# Design review: a minibinder for a MarR-type helix-turn-helix protein

## The starting interface

The starting design was a 69-residue, three-helix minibinder against an HTH marR-type domain-containing protein from the Terrabacteria group. All structures and outcomes here were computed from predicted complexes, and none was measured.

Target: MNKDISLLPMLFAALHKKMMEQHQKILAANNLSKTHLPYLMILNDNQDGLMQNEMSEMLFLDKAHTSRSLKELQENGYIVKGDVNTYKNKFRLTDKGIDIAKTFKNQNALIRQKVFETLNKEEIDQLSNIISKLYKAIE

Starting design: MLRRLSPRERRRVERFLEDLLDRIERGEPVSDELIEAAEMIKDFAYFALEDYELYYLARTVERAFKRSR

Computed backbone of the complex, before any changes:
Amino acid sequence: MNKDISLLPMLFAALHKKMMEQHQKILAANNLSKTHLPYLMILNDNQDGLMQNEMSEMLFLDKAHTSRSLKELQENGYIVKGDVNTYKNKFRLTDKGIDIAKTFKNQNALIRQKVFETLNKEEIDQLSNIISKLYKAIE
Amino acid sequence: MLRRLSPRERRRVERFLEDLLDRIERGEPVSDELIEAAEMIKDFAYFALEDYELYYLARTVERAFKRSR
């Protein structure tokens, strides 16, 4: 037991890397880069729209990065700027943008399902019990 | 299978990362354990939570630490 609780951080890093590799394939197939992904995903979570400065602040990305990424997404039909007659400069997903955001979410779910399907019901129950014990220890 | 953090849990993690960032930017020494925790949060936010705001905050902490060395 004194050996290696560090296996958990290494597992999380490997799962993150695996998910990023899958994201890269989807991005490349759609002529997008990793710089576009976060904007698509936060707009999917904020369907009323977000202003450019809001997205820059939410993602801790500079204004130039945000402006360039949104311009590219708009030019490729993934987002639109809101109606100027309402005096709102909010960006929203198009149907194309919603569809690619769904593709990312579905792929994420499949990756997680594949990882956990390697465990049988007894193993899942044991993991739940271990998590519960650890949670109580930090009360 | 994926569970979101409760609003209280998320606020705690967010405050941890923000405080750690402030300490790094002030030039205060931070332990290796705290940086390892931030890196683990970064990875977990991406793969498990799908919480890209939290991911980018944790990534900002990581980058600030590397710059401070």
């Amino acid at each position: 037991m004194n050996k290696d609780i560090s296996l958990l951080p290494m597992l999380f890093a490997a799962l993150h890397k695996k998910m990023m590799e899958q994201h890269q394939k989807i991005l490349a197939a759609n002529n997008l880069s990793k710089t576009h992904l976060p904007y698509l995903m936060i707009l999917n979570d904020n369907q009323d729209g977000l202003m450019q400065n809001e997205m820059s602040e939410m993602l801790f990305l500079d204004k130039a990065h945000t402006s360039r990424s949104l311009k590219e997404l708009q030019e490729n039909g993934y987002i639109v700027k809101g109606d100027v007659n309402t005096y709102k400069n909010k960006f929203r997903l198009t149907d194309k943008g919603i569809d690619i955001a769904k593709t990312f979410k579905n792929q994420n779910a499949l990756i997680r399902q594949k990882v956990f399907e390697t465990l049988n019901k007894e193993e899942i129950d044991q993991l739940s019990n271990i998590i519960s014990k650890l949670y109580k220890a930090i009360e | 299978m994926l569970r979101r953090l409760s609003p209280r849990e998320r606020r705690r993690v967010e405050r941890f990362l923000e405080d750690l960032l402030d300490r790094i930017e002030r030039g205060e020494p931070v332990s290796d354990e705290l940086i390892e925790a931030a890196e683990m949060i970064k990875d977990f936010a991406y793969f498990a939570l799908e919480d890209y705001e939290l991911y980018y905050l944790a990534r900002t902490v990581e980058r600030a630490f590397k710059r401070s060395r």

The binder's second helix lay along the target helix bearing Phe12, His16 and Met19. The following loop reached target Lys105, Asn108 and Arg112, while the third helix met target Pro38, Met41 and the stretch from Met58 to Leu61. Each trial made swaps in the working design, the best binder sequence up to that point.

## The second helix and the following loop

Trial 1 swapped phenylalanine 47 to tryptophan in the second helix, with tyrosine 55 to histidine and threonine 60 to serine in the third. The complex was predicted to be less stable. Trp47 added contacts with target Phe12 and Phe116, but binder Asp43 and Glu50 lost hydrogen bonds to target His16 and Asn108. No single swap could be blamed.

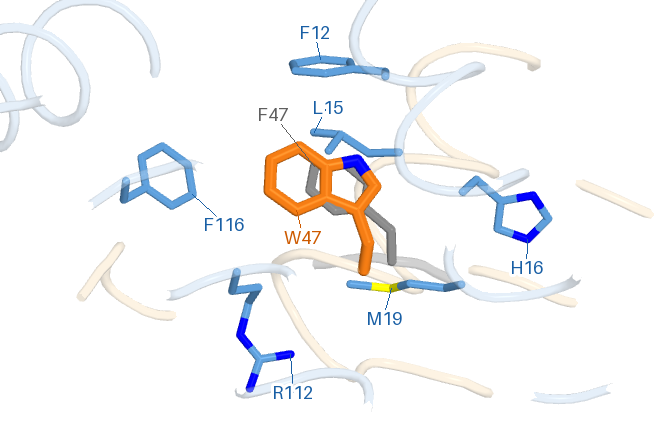
Phenylalanine 47 to tryptophan near target Phe12, Met19 and Phe116, with the old side chain gray, the new one orange and target residues blue. These views use one predicted model apiece and draw its polar contacts as dashes; the text follows the consensus of the predictions, so the two can differ.

Trial 2 changed glutamate 50 to aspartate in the loop, and the variant was predicted to bind better. The shorter acid gave up a salt bridge to target Lys105 but kept the one to Arg112 and the hydrogen bond to Asn108. Binder Phe47 also reached target Val115, suggesting a closer fit nearby. Asp50 was carried forward.

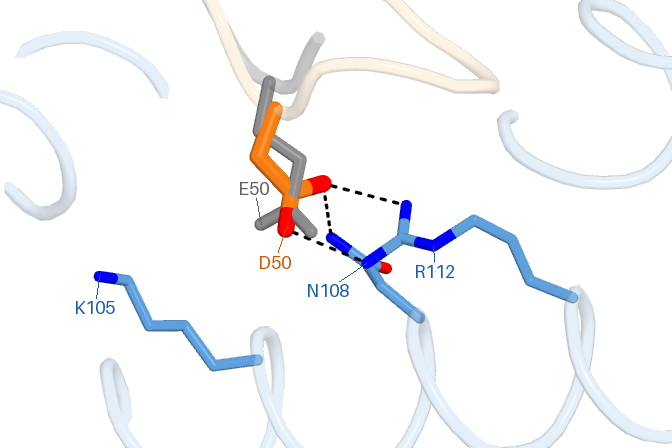
Glutamate 50 to aspartate beside target Lys105, Asn108 and Arg112.

Trial 3 combined aspartate 43 to isoleucine, phenylalanine 47 to leucine and tyrosine 55 to asparagine. It was modelled as a far weaker binder than the working design. No reliable placement emerged, so its contacts could not be read.

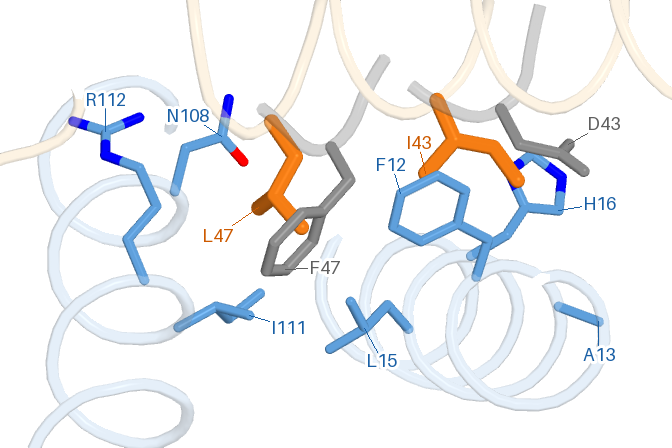
Phenylalanine 47 to leucine and aspartate 43 to isoleucine near target Phe12, His16 and Arg112.

Trial 4, aspartate 43 to histidine in the second helix, came out about equal in predicted binding and was not kept. Histidine likewise rested against target Phe12 and Ala13 and hydrogen-bonded to His16, so the negative charge appeared dispensable.

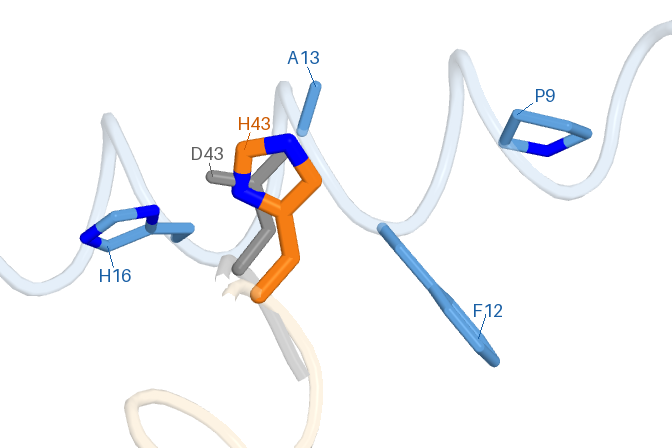
Aspartate 43 to histidine beside target Phe12, Ala13 and His16.

Trial 5 took methionine 1 to histidine, aspartate 43 to valine, phenylalanine 47 to leucine and aspartate 50 to glutamine. Under these swaps, predicted binding was far worse. Val43 could not hydrogen-bond to target His16, Leu47 lost target Val115 and Phe116, and uncharged Gln50 only grazed target Arg112. The binder's first residue remained peripheral.

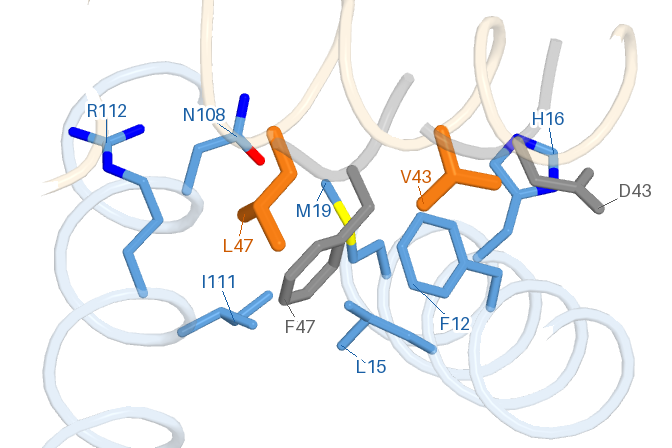
Phenylalanine 47 to leucine and aspartate 43 to valine near target Phe12, His16 and Met19.

## The third helix and the Phe12 face

In trial 6, tyrosine 56 to arginine in the third helix, predicted recognition of the target was far poorer. Arginine gained a hydrogen bond to the backbone of target Leu59 but lost the ring's contact with Pro38. Farther off, binder Phe47 slipped from target Val115.

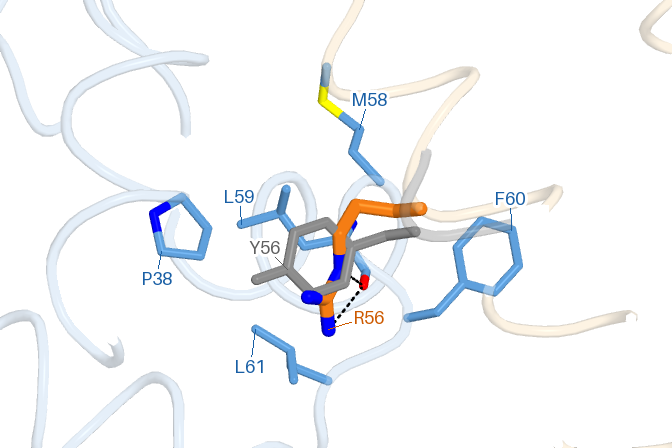
Tyrosine 56 to arginine among target Pro38, Leu59 and Leu61.

Trial 7 tested aspartate 43 to valine alone, and the complex was expected to be less stable. Valine lost target Ala13 and the hydrogen bond to His16, although binder Tyr55 picked up a bond to that histidine. Since aspartate and histidine had both served, position 43 seemed to need a polar group of its own.

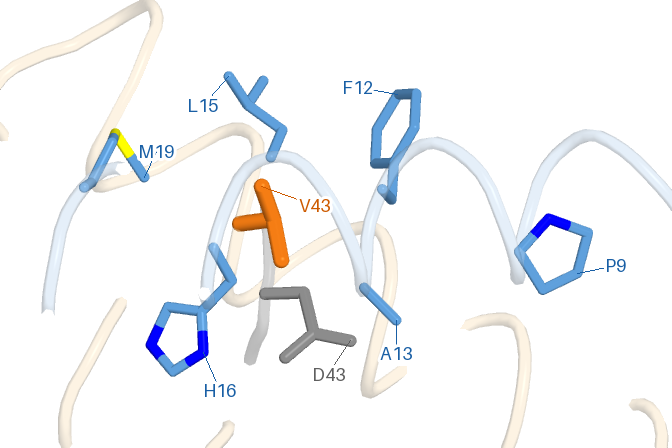
Aspartate 43 to valine beside target Phe12, Ala13 and His16.

Trial 8 joined glutamate 36 to alanine, methionine 40 to phenylalanine and aspartate 43 to histidine, all in the second helix, with tyrosine 56 to arginine. The variant was predicted to bind better, and all four swaps were carried forward. Phe40 lay against target Leu8 and Phe12, giving up Pro9, and binder Phe47 gained target Phe12. His43 kept the bond to target His16, while Ala36 made no lasting contact.

Alone, His43 had been neutral and Arg56 very costly, so their neighbours evidently mattered. Aromatic packing around target Phe12 was a plausible contributor, but Phe40 was not tested separately.

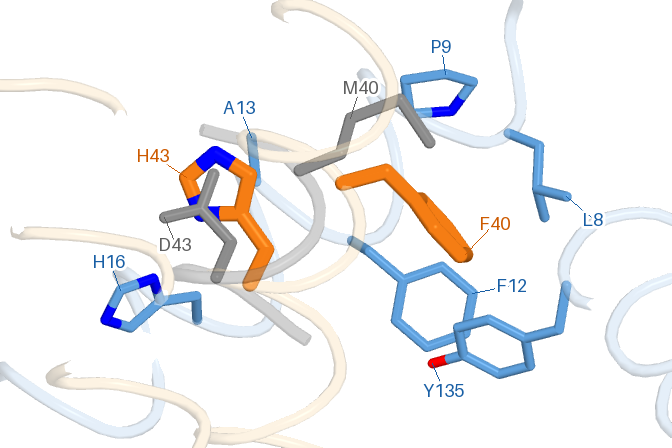
Aspartate 43 to histidine and methionine 40 to phenylalanine near target Leu8, Phe12 and His16.

Trial 9 introduced glutamate 18 to leucine, lysine 42 to methionine and tyrosine 52 to tryptophan, one in each helix. It was modelled as the stronger binder and became the working design. Trp52 gave up a hydrogen bond to target Asn108 but spread from Met41 onto Leu37 and Pro38. Leu18 newly met target Phe60, and Met42 stayed off the interface. Broader nonpolar coverage probably helped, though the credit could not be divided.

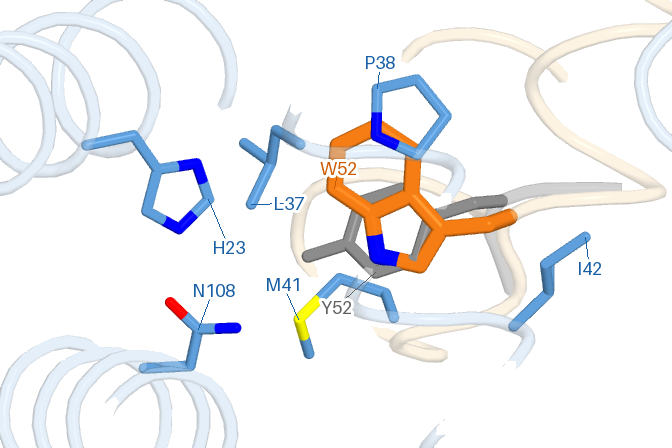
Tyrosine 52 to tryptophan beside target Leu37, Pro38 and Met41.

## Contacts across the three helices

Trial 10 made four swaps: phenylalanine 16 to leucine, phenylalanine 40 to methionine, glutamate 53 to alanine and arginine 56 to leucine. Predicted binding came out worse. Leu16, in the first helix, lost target Ile138, and Ala53 only brushed target Met58. Leu56 recovered target Pro38 but could not make arginine's hydrogen bonds to the backbone of Leu59 and Phe60. Met40 regained target Pro9.

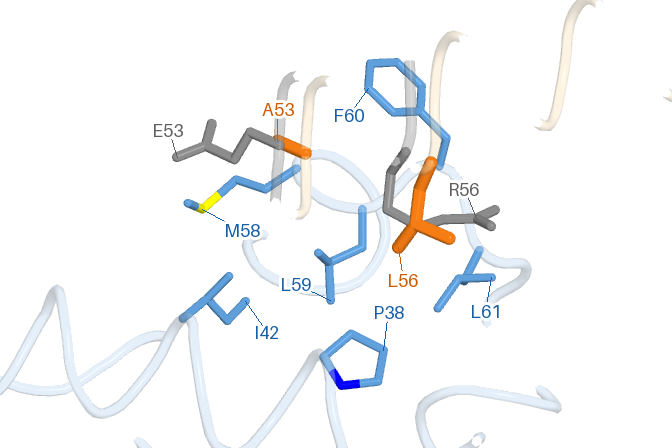
Arginine 56 to leucine and glutamate 53 to alanine near target Pro38, Met58, Leu59 and Phe60.

Trial 11 brought valine 13 to isoleucine, phenylalanine 40 to threonine, alanine 48 to phenylalanine and aspartate 50 to serine. Under these swaps, computed binding was far worse. The ring that had met target Leu8 and Phe12 was gone, as was the acid facing Arg112, but without a dependable bound structure the cause stayed uncertain.

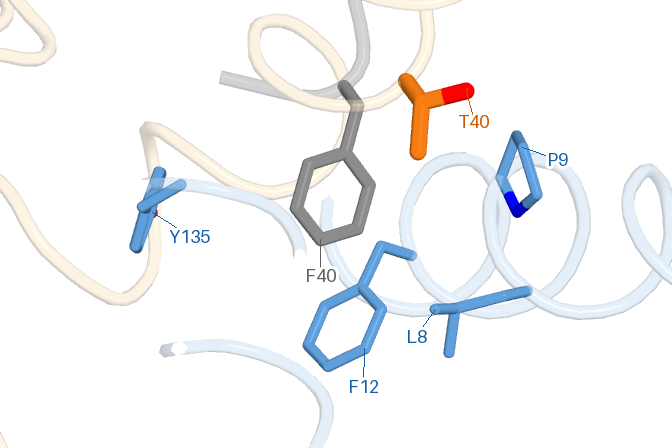
Phenylalanine 40 to threonine, laid onto the earlier design's pose, near target Leu8, Pro9 and Phe12.

In trial 12, with leucine 18 to glycine, alanine 48 to asparagine and leucine 57 to tyrosine, predicted recognition was poorer. Gly18 lost target Phe60, and glycine may also have loosened the first helix. Tyr57 still touched target Phe60, while Asn48 merely skimmed target Arg112 and Phe116.

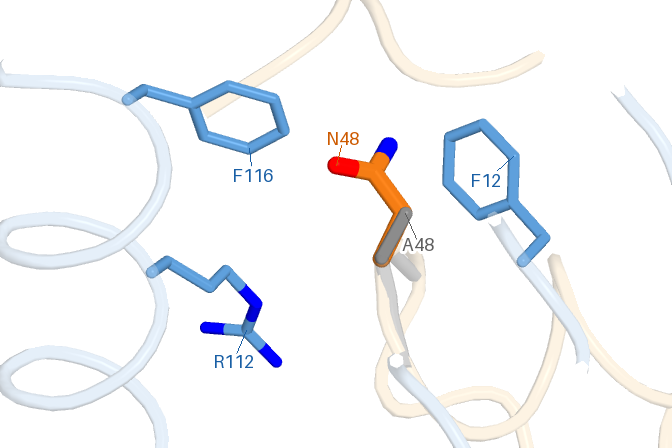
Alanine 48 to asparagine near target Phe12, Arg112 and Phe116.

## The second helix and the amino-terminal loop

Trial 13 swapped alanine 36 to isoleucine, and the complex was expected to be about as stable as before. The larger side chain just reached target Pro9, consistent with a position at the rim of the interface. Ala36 stayed.

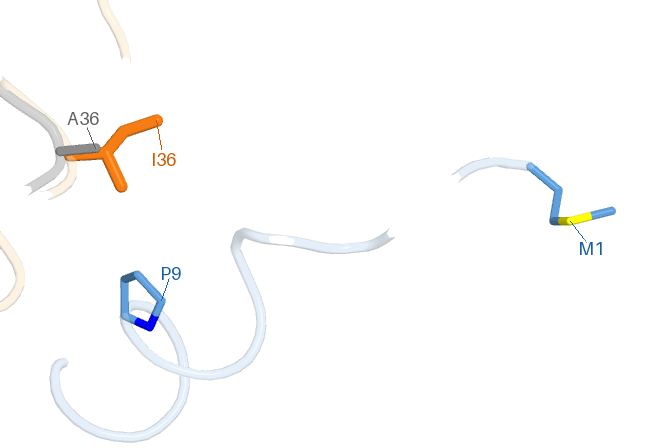
Alanine 36 to isoleucine near target Met1 and Pro9.

Trial 14 isolated phenylalanine 47 to leucine, and the variant was predicted to bind far worse. Leucine kept target Phe12, Leu15, Met19 and the backbone hydrogen bond to Arg112, but no longer packed against Arg112, Val115 or Phe116. It was apparently too small to span this largely nonpolar pocket.

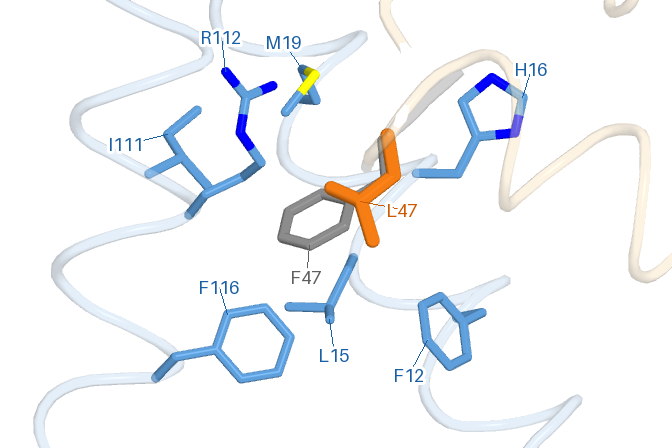
Phenylalanine 47 to leucine among target Phe12, Leu15, Met19, Arg112 and Phe116.

Trial 15 paired arginine 3 to lysine and leucine 5 to aspartate, in the amino-terminal loop, with phenylalanine 44 to methionine and alanine 48 to proline. It was modelled as much the weaker binder. Lys3 lost hydrogen bonds to target Ser128 and Ser132, Asp5 left target Tyr135, and Met44 lost target Ile131 and Tyr135. Pro48 took over the backbone bond to target Arg112 from binder Phe47, perhaps by distorting the helix.

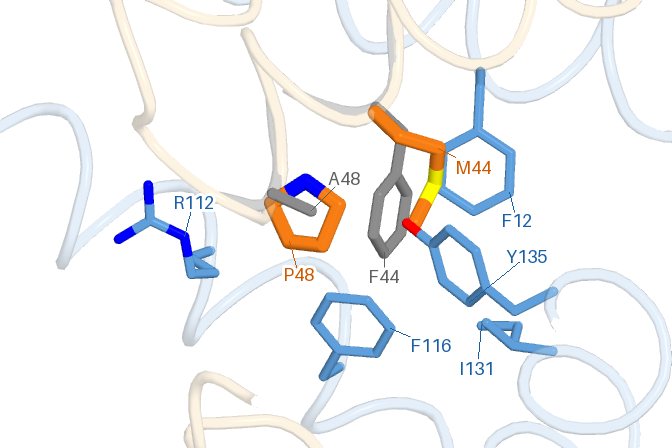
Phenylalanine 44 to methionine and alanine 48 to proline near target Phe12, Arg112, Ile131 and Tyr135.

Trial 16, tyrosine 46 to leucine, came out far worse in predicted binding. Tyrosine had stretched across target His16, Met19, Met20 and His23, hydrogen-bonding to the last. Leucine retained only His16 and Met20, suggesting that the ring's reach, its hydroxyl or both mattered.

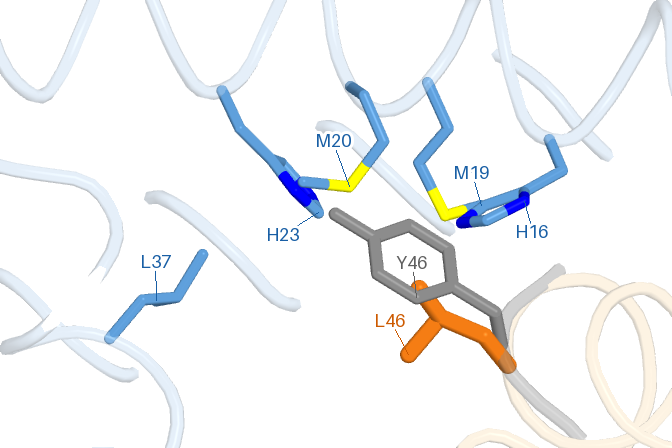
Tyrosine 46 to leucine beside target His16, Met19, Met20 and His23.

Under trial 17's swap, phenylalanine 47 to tyrosine, predicted binding was worse. The ring kept most of its partners but lost target Val115, and binder Arg12 lost its salt bridge to target Glu139. The added hydroxyl found no hydrogen bond and probably suited the nonpolar pocket poorly.

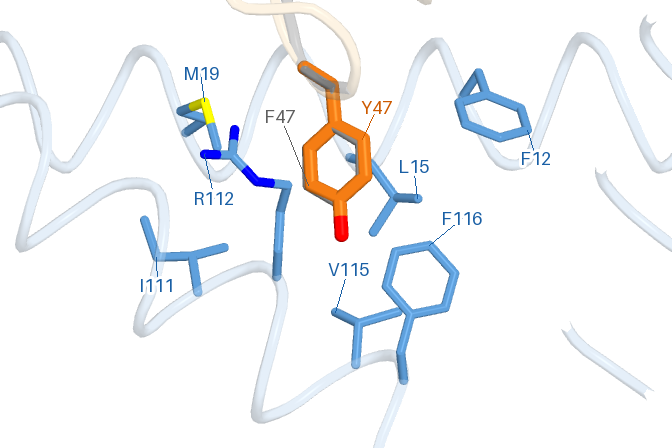
Phenylalanine 47 to tyrosine among target Leu15, Met19, Val115 and Phe116.

In trial 18, phenylalanine 44 to tryptophan, modelled recognition was poorer. Tryptophan kept target Phe12, Ile131 and Tyr135 and even added a hydrogen bond to Tyr135. However, binder Arg3 and Glu9 lost bonds to target Ser128 and Ser132, respectively, so the extra bulk may have nudged that end of the binder away.

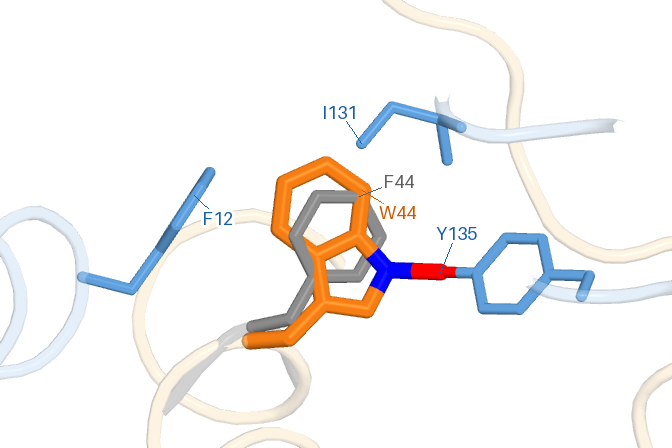
Phenylalanine 44 to tryptophan beside target Phe12, Ile131 and Tyr135.

Trial 19 combined leucine 2 to proline with three reversions: phenylalanine 40 to methionine, aspartate 50 to glutamate and tryptophan 52 to tyrosine. The complex was predicted to be far less stable. Pro2 lost target Phe116 and Leu127, Met40 traded target Leu8 for Pro9, and Tyr52 held only target Met41. Glu50 restored the salt bridge to target Lys105, which evidently did not compensate.

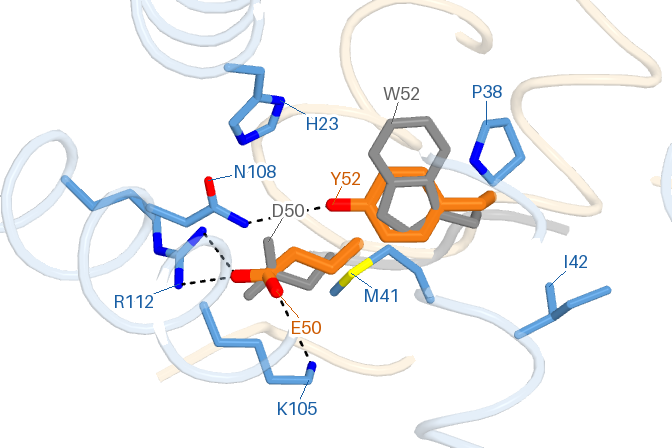
Tryptophan 52 to tyrosine and aspartate 50 to glutamate near target Pro38, Met41, Lys105 and Arg112.

## The whole interface

The best design came from trial 9 and carried Leu18, Ala36, Phe40, Met42, His43, Asp50, Trp52 and Arg56. It was predicted to bind far better than the start, with a confidently modelled interface.

Final design: MLRRLSPRERRRVERFLLDLLDRIERGEPVSDELIAAAEFIMHFAYFALDDWELYRLARTVERAFKRSR

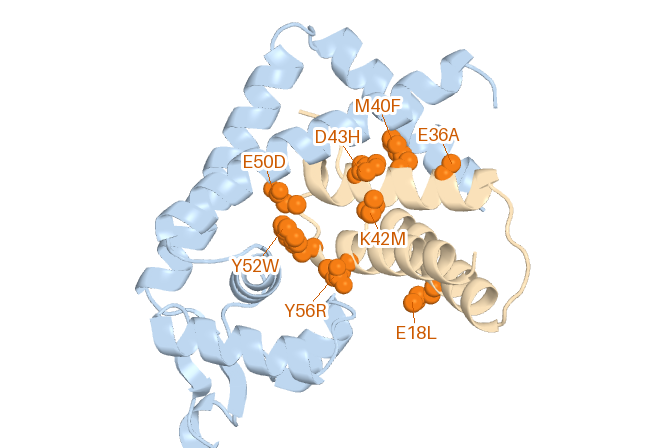
The final complex, with the target pale blue, the binder pale orange and side chains that differ from the start as orange spheres.

The predictions favored an aromatic core on the binder's second helix. Position 47 did best as phenylalanine, filling the pocket between target Phe12, Met19 and Phe116. Tyr46 spanned target His16 to His23, and Phe44 linked target Phe12 to Tyr135. Beside this core, the models preferred a hydrogen-bonding residue at 43, aspartate or histidine, facing target His16, and a short acid at 50 facing target Asn108 and Arg112.

Support for Phe40 against target Leu8, Trp52 over target Leu37 and Pro38, and Leu18 against target Phe60 came only from combined swaps. The same held for binder Leu2, Arg3 and Leu5, which lined the target from Phe116 to Tyr135. Arg56 depended on context, and position 36 tolerated either alanine or isoleucine.

The predictions argued against leucine at 46 or 47, tyrosine at 47, tryptophan at 44 and valine at 43. They favored side chains that fitted their own site while leaving the neighbouring contacts intact.